Scientist: The target is an AAA domain-containing protein from Kwoniella, possibly just one domain of it: MAGSPLIIILNGFPGVGKRTIAKNLLVSFPEARLFDNHLLIDATAAVLERDSEAYHPLRKAFRTALFSTLSSYPSSIPPILVFTECQSSDPSGCSVMDEYLSFTRTVNAKFISIILNCSIDENAQRLTQQGRKREGGTKLTDTKVLRIMREEHAIHRYETKADREWVIDTTGRRVEDAVGEVRMRLLEFWSSR

The starting design is a 63-residue minibinder: MTREERDRRYERRVQRKLERLQRLADEIRRLSSSGSPRGQRILREIRELRREIVRPFFDNSDD

This is the structural model for those sequences.
């Protein structure tokens, strides 16, 4: 297909709704594919403890294999490829997010960064409602960890390094309204390419 | 051991770190000055433990 691929990365703290937004985008854009962060989490956690010192190196090796393979076969890259992440602006988070940026530049893609956020109270509430996930966290434990994360860290920002970077505040908003805003911004961007 | 059992073991380790964090917080509150060498050591341990607790969550979050 003619034209550069569009790469979208959704970032935000746990429980802000990244996967929900991403899946709804696939409905709106049938040519899009989603590489959800949980795919690598599941692959890695199948063999390693979550806090193993080998965990992050294996996660990085998987990302490297993905990016190097797609860079070698650029015609195989979907027209719209969506990623989800949870990375802060600290050196480790910057290093991970730079891998995505480098990939987009290697394959000459357009790159849109979407940061989802909401108030700490809604974030904690949403995370508690998701506490039945396979990871088995209790709602008190997950909420305590989330508060520490938000006290210590800010979500990574590409700023001018991405073609667009949007911060979408979902506080007090229906999922449909947040999805609608993202969809309309993507359509505007797509039509102006 | 199942993935589910490993995840529960991990959760228990996180819980123990949170409990230790609480004990360190209680200890610093009992000091008359956090600027003392003991107070400074406790504050360093708190900072280090907070980092240990949150780092895996940034790389392990599904959502």
């Amino acid at each position: 297909m003619a034209g550069s691929p569009l790469i979208i990365i959704l970032n935000g703290f746990p429980g802000v709704g990244k996967r929900t937004i991403a899946k709804n985008l696939l409905v709106s854009f049938p040519e899009a594919r989603l590489f959800d962060n949980h795919l690598l989490i599941d692959a890695t956690a199948a063999v390693l403890e979550r806090d193993s010192e080998a965990y992050h190196p294996l996660r990085k090796a998987f990302r490297t294999a993905l990016f190097s393979t797609l860079s070698s076969y650029p015609s195989s890259i979907p027209p719209i490829l969506v990623f989800t992440e949870c990375q802060s602006s600290d050196p480790s988070g910057c290093s991970v997010m730079d891998e995505y940026l480098s990939f987009t530049r290697t394959v000459n893609a357009k790159f849109i960064s979407i940061i989802l956020n909401c108030s700490i109270d809604e974030n904690a509430q949403r995370l508690t409602q998701q506490g039945r996930k396979r990871e088995g966290g209790t709602k008190l434990t997950d909420t305590k960890v989330l508060r520490i994360m938000r006290e210590e860290h800010a979500i990574h920002r590409y700023e001018t390094k991405a073609d667009r970077e949007w911060v979408i505040d979902t506080t007090g908003r229906r999922v449909e309204d947040a999805v609608g805003e993202v969809r309309m911004r993507l359509l505007e961007f797509w039509s102006s390419r | 051991m199942t993935r589910e059992e490993r995840d529960r073991r991990y959760e228990r380790r996180v819980q123990r770190k949170l409990e230790r964090l609480q004990r360190l917080a209680d200890e610093i509150r009992r000091l008359s000055s956090s600027g003392s060498p003991r107070g400074q050591r406790i504050l360093r341990e708190i900072r280090e433990l907070r980092r240990e607790i949150v780092r895996p969550f940034f790389d392990n979050s599904d959502d």

Where does it sit?

Colleague: The binder's first helix runs past target Glu49 to Asp51 and Thr141. Its second helix lies against target Val145, Ile148, Met149 and Glu152, and its tail reaches the glycine-rich loop from target Pro14 to Gly17. All the structures and binding effects here are computed, not measured.

Scientist: What does R6D/L18Y/F57L/N60K do?

Colleague: It ranks far lower than the start, which remains the running best. Binder Asn60 hydrogen-bonds to target Arg50 and Tyr55, whereas lysine loses both bonds and sits near target Arg134, a possible repulsion. Asp6 trades backbone hydrogen bonds for a salt bridge to target Arg50. Tyr18 shifts from target Thr141 toward Ile148, and Leu57 adds contact with target Pro14 and Leu146. No single substitution can be blamed.

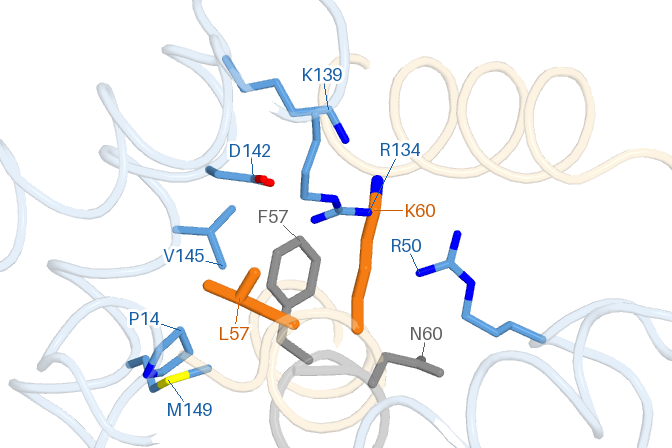
F57L and N60K near target Pro14, Arg134 and Met149, with old side chains gray, new ones orange and target residues blue. Throughout, dashed lines are the polar contacts of just the one model drawn; the text counts only contacts that most of the models share.

Scientist: And Y10E/E48A/F58W/D63N?

Colleague: Predicted binding is stronger, and this becomes the running best. Binder Phe58 occupies a pocket of target Phe13, Cys86, Gln87, Ser88, Met149 and His153. Tryptophan keeps all of those and also reaches Ile155, so fuller packing is a plausible contributor. Asn63 lies against target Lys18 and Arg19, Glu10 gives up the tyrosine's packing, and position 48 has no steady contact either way. All four carry forward.

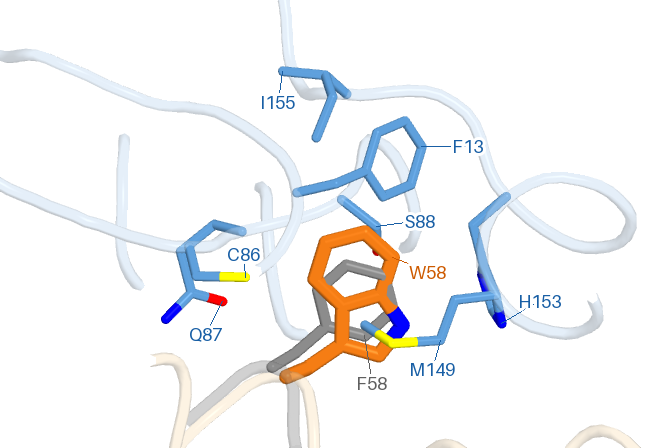
F58W among target Phe13, Cys86, Met149, His153 and Ile155.

Scientist: What about R50Y/S61D?

Colleague: It ranks far below the running best. Binder Arg50 forms salt bridges with target Glu151 and Glu152, which tyrosine cannot do, and aspartate puts a charge where Ser61 nestles against target Pro14 and Cys86. Either could matter, but the design has no reliable placement, so its new contacts are unknown.

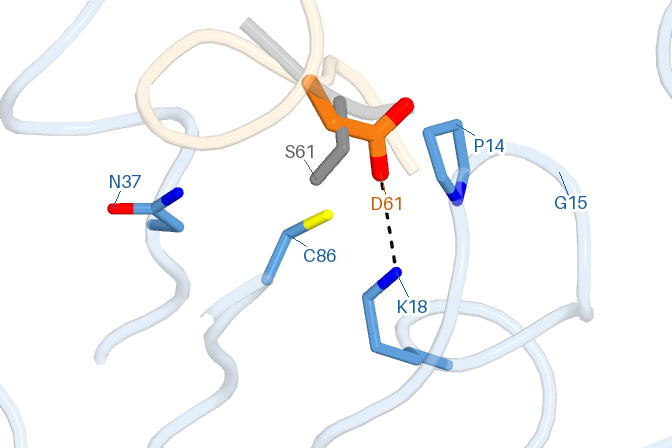
S61D near target Pro14, Lys18 and Cys86.

Scientist: How does E11M/F57L/D59E/S61A compare?

Colleague: Predicted binding is essentially unchanged, so it is not kept. Met11 loses the hydrogen bonds to target Thr138, while Leu57 still covers target Val145 and Met149 and adds other nonpolar neighbors. Glu59 keeps a bond to target His56 but not Gln87, and Ala61 packs as serine does. Gains and losses may cancel, but leucine at 57 looks tolerable.

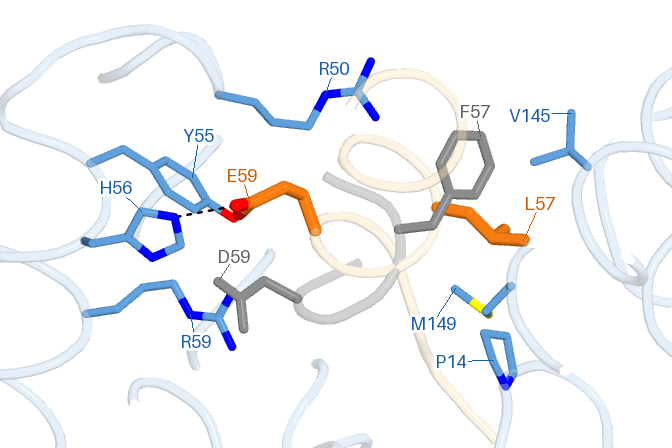
F57L and D59E with target His56, Arg59, Val145 and Met149.

Scientist: Next is F57P/W58R/N60S/N63D.

Colleague: That is expected to hurt badly, and no dependable binding arrangement emerges. Proline removes the binder's Phe57 ring and may distort the end of the second helix, while arginine brings a charge into the pocket Trp58 fills. I suspect those two, though the changes at 60 and 63 cannot be separated from them.

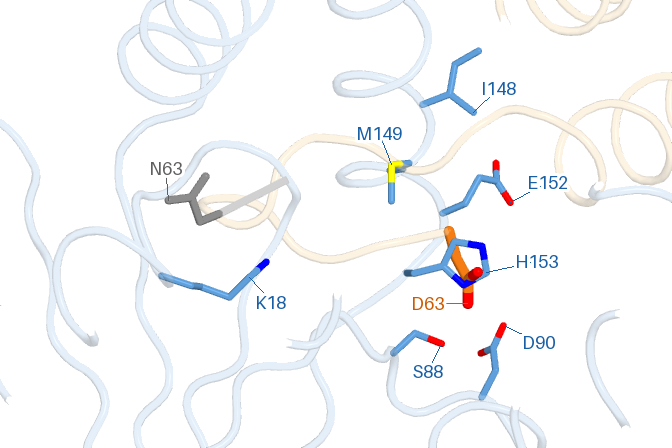
N63D, overlaid on the earlier design's pose, with target Lys18, Ser88 and Met149.

Scientist: And W58L/D59H/N60F/S61V?

Colleague: The modelled interaction gets much weaker. Of the tryptophan's partners, Leu58 retains only target Met149 and His153, which suggests that being hydrophobic is not enough without the bulk. His59 also loses the bond to target His56, Phe60 loses the one to Tyr55, and Val61 no longer touches Cys86.

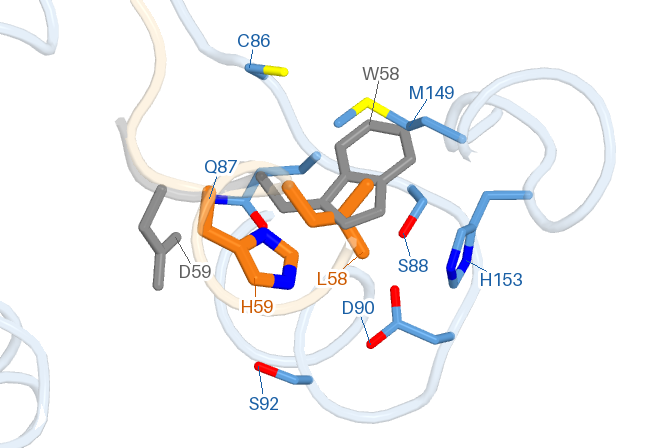
W58L and D59H beside target Gln87, Met149 and His153.

Scientist: What happens with Q15E/L18F/L21M/N63I?

Colleague: This design ranks lower. Ile63 moves from target Lys18 and Arg19 to Pro14 and Gly15, losing a backbone hydrogen bond with Gln130. That loop offers backbone NH groups, which an isoleucine side chain cannot bond with. Phe18 leaves target Thr141 for Val145 and Ile148, another possible cost. Binder positions 15 and 21 make little contact before or after.

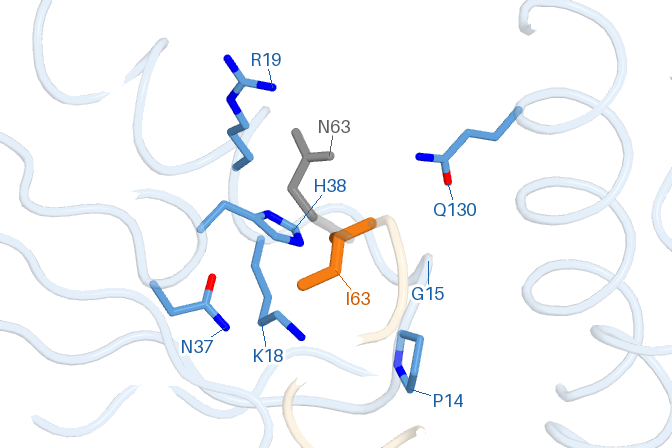
N63I near target Pro14, Gly15, Lys18 and Gln130.

Scientist: What about L18V/R50Y/R51L/D62W?

Colleague: Predicted binding is far weaker, and the binder's position is uncertain. Both binder arginines pair with target Glu152, and neither replacement is charged. R50Y also appears in an earlier large drop, so losing that charge is a likely culprit. Valine shortens the side chain on target Thr141 and Lys144, and tryptophan replaces an aspartate bonded to target His38, but their effects cannot be read here.

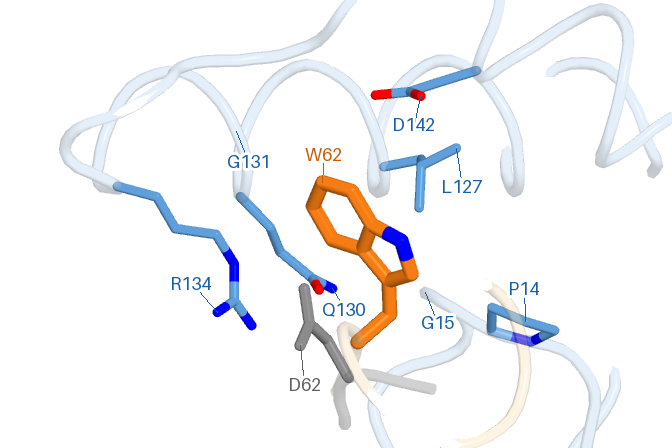
D62W with target Pro14, Leu127, Gln130 and Arg134.

Scientist: And L18M/L21G/R51F/I53V?

Colleague: It is predicted to diminish binding sharply, again without a trustworthy placement. Phe51 cannot form the salt bridge to target Glu152, and the changes at 18 and 53 alter side chains resting on target Thr141, Lys144 and Val145. Binder Leu21 only grazes the target, but glycine there may destabilize the first helix.

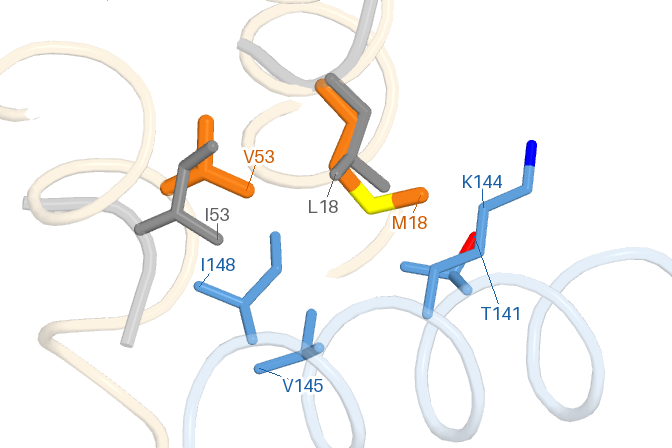
L18M and I53V, overlaid on the earlier design's pose, with target Thr141, Lys144, Val145 and Ile148.

Scientist: How does R6L/E10R/F57H/N63D fare?

Colleague: It ranks about level, and the running best stays. Asp63 hydrogen-bonds to the target backbone at Gly15, Val16, Lys18 and Arg19, a natural home for a carboxylate, yet the design gains nothing overall. His57 still lies on target Val145 and Met149, Leu6 touches target Glu49 as arginine does, and position 10 remains without a steady partner.

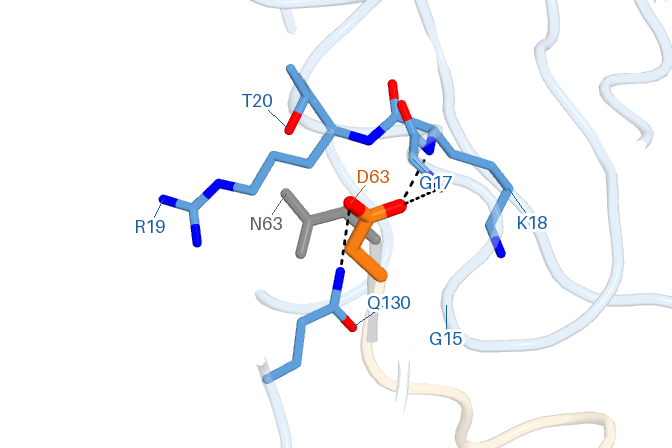
N63D beside target Gly15, Gly17, Lys18 and Arg19.

Scientist: What does L18Y/N63T do?

Colleague: The pair is expected to hurt. Thr63 touches only target Gln130, abandoning Lys18 and Arg19. Tyr18 gains a hydrogen bond to the backbone of target Val145 but leaves Thr141, and binder Ile53 loses its hold on Val145. Every design with an aromatic at 18 ranks lower, so a ring may fit poorly there, though it never comes alone.

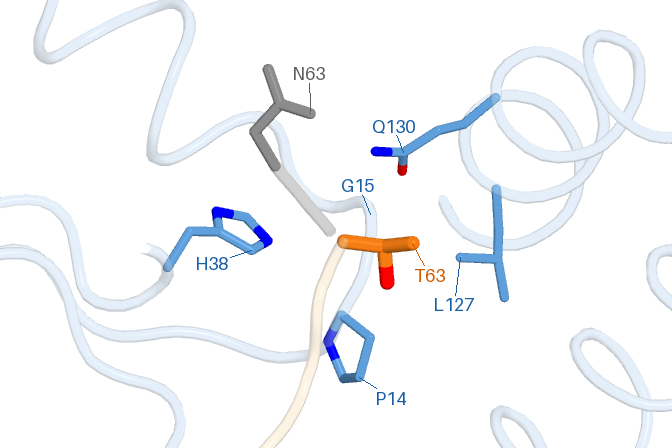
N63T, with the old binder overlaid on the new pose, near target Pro14, Gly15 and Gln130.

Scientist: And N60S/D62Y?

Colleague: This is predicted to boost binding, and both carry forward in the new running best. Binder Asp62 has just a hydrogen bond to target His38. Tyrosine packs against target Pro14, Leu127, Gln130, Arg134 and Asp142, and hydrogen-bonds to the last two. A ring with a polar tip suits that mixed surface. Ser60 exchanges contacts with target Arg50 and Tyr55 for a backbone bond with His38, and binder Phe57 gains target Pro14 and Leu127. The tail seems to resettle, so the credit belongs to the pair.

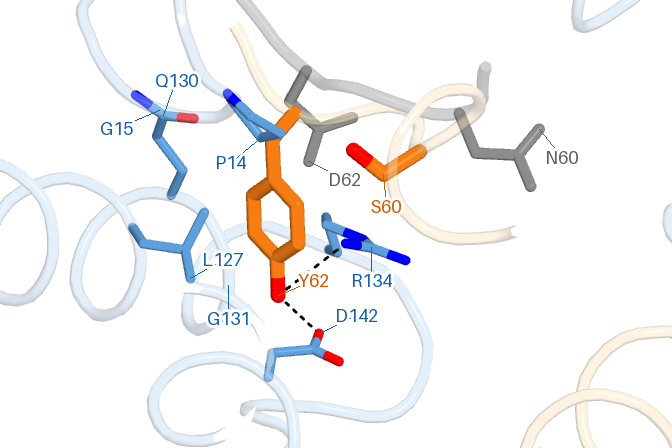
D62Y and N60S with target Pro14, Leu127, Arg134 and Asp142.

Scientist: What about E10D/L21A/R47K/S61F?

Colleague: The modelled interaction is about as strong as before, so none is kept. Phe61 retains the backbone bond with target His38 and adds packing on Gly131 and Arg134, while binder Asn63 loses its bonds to target Thr20. Lys47 preserves the salt bridge to target Glu152, and binder positions 10 and 21 remain peripheral.

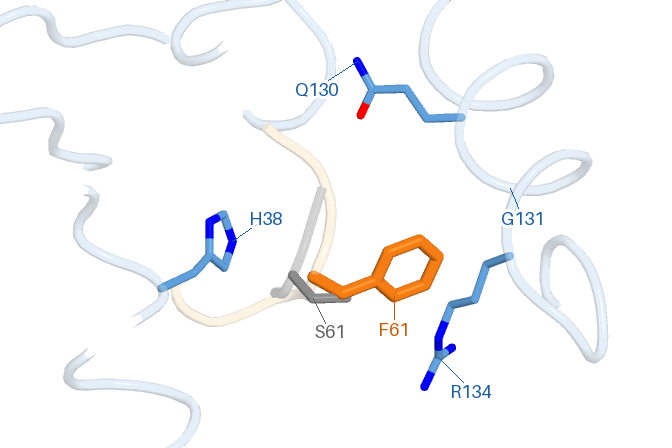
S61F near target His38, Gly131 and Arg134.

Scientist: And R50K/S61R?

Colleague: The ranking hardly moves, and the running best stands. Lys50 still pairs with target Glu152 but loses Glu151, and binder Arg47 and Arg51 lose their bridges to Glu152. Arg61 gains one to target Asp42, which may compensate. Set beside the tyrosine designs, this suggests that positive charge at 50 matters more than arginine itself.

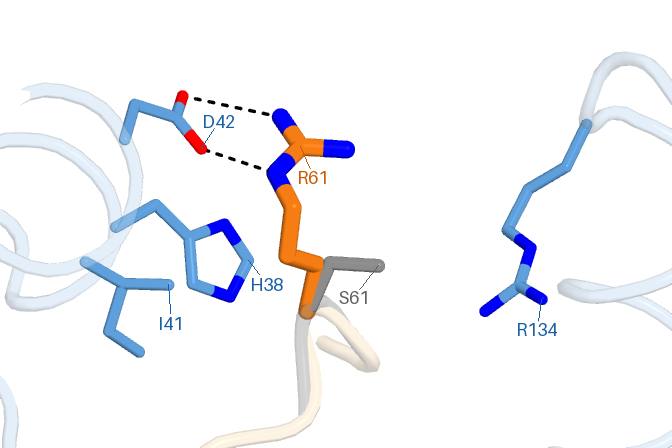
S61R with target His38, Ile41 and Asp42.

Scientist: What does R51Q/Y62E do?

Colleague: Predicted binding is weaker. Glu62 touches only target His38, giving up the tyrosine's broad packing and its bonds to Arg134 and Asp142. Gln51 replaces salt bridges to target Asp90 and Glu152 with hydrogen bonds to Glu152 and His153. Both losses could contribute.

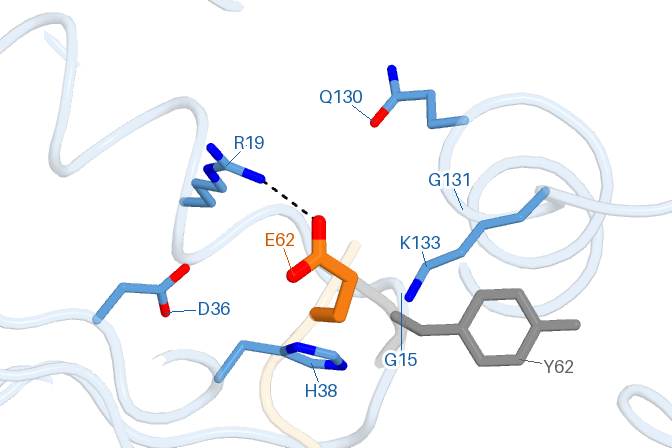
Y62E near target Arg19, His38 and Gln130.

Scientist: Which design is best overall?

Colleague: The one carrying Y10E/E48A/F58W/N60S/D62Y/D63N. It ranks far higher than the start, with a confidently predicted interface: MTREERDRREERRVQRKLERLQRLADEIRRLSSSGSPRGQRILREIRALRREIVRPFWDSSYN

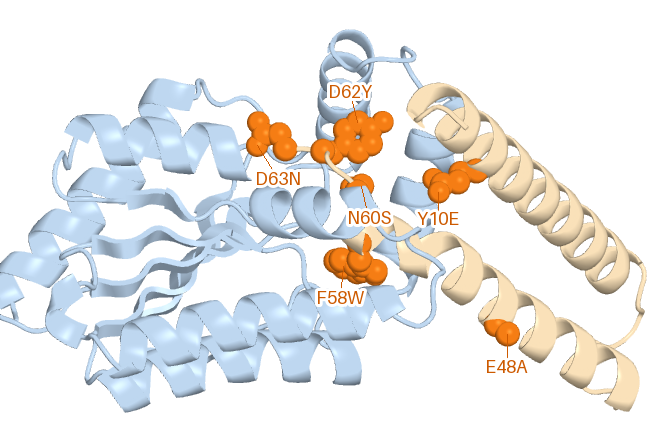
The whole final complex, with the target pale blue, the binder pale orange and side chains that differ from the start as orange spheres.

Scientist: So what does this target want from a binder?

Colleague: The predictions favor a large aromatic at binder position 58, filling the pocket by target Phe13, Met149 and Ile155, and tyrosine at 62, alongside Ser60, reaching target Arg134 and Asp142. They favor positive charges at 47, 50 and 51 facing the acidic patch around target Glu152, and asparagine or aspartate at 63 for the glycine-rich loop. Binder Leu18, Ile53, Val54 and Phe57 supply nonpolar packing along the target's Thr141 to Met149 helix, with leucine or histidine apparently tolerated at 57.

Designs rank lower when they shrink or charge position 58, neutralize 50 or 51, replace Leu18, or put isoleucine or threonine at 63. Proline at 57 and glycine at 21 also look risky. Because the substitutions always come in groups, each of these preferences is an inference.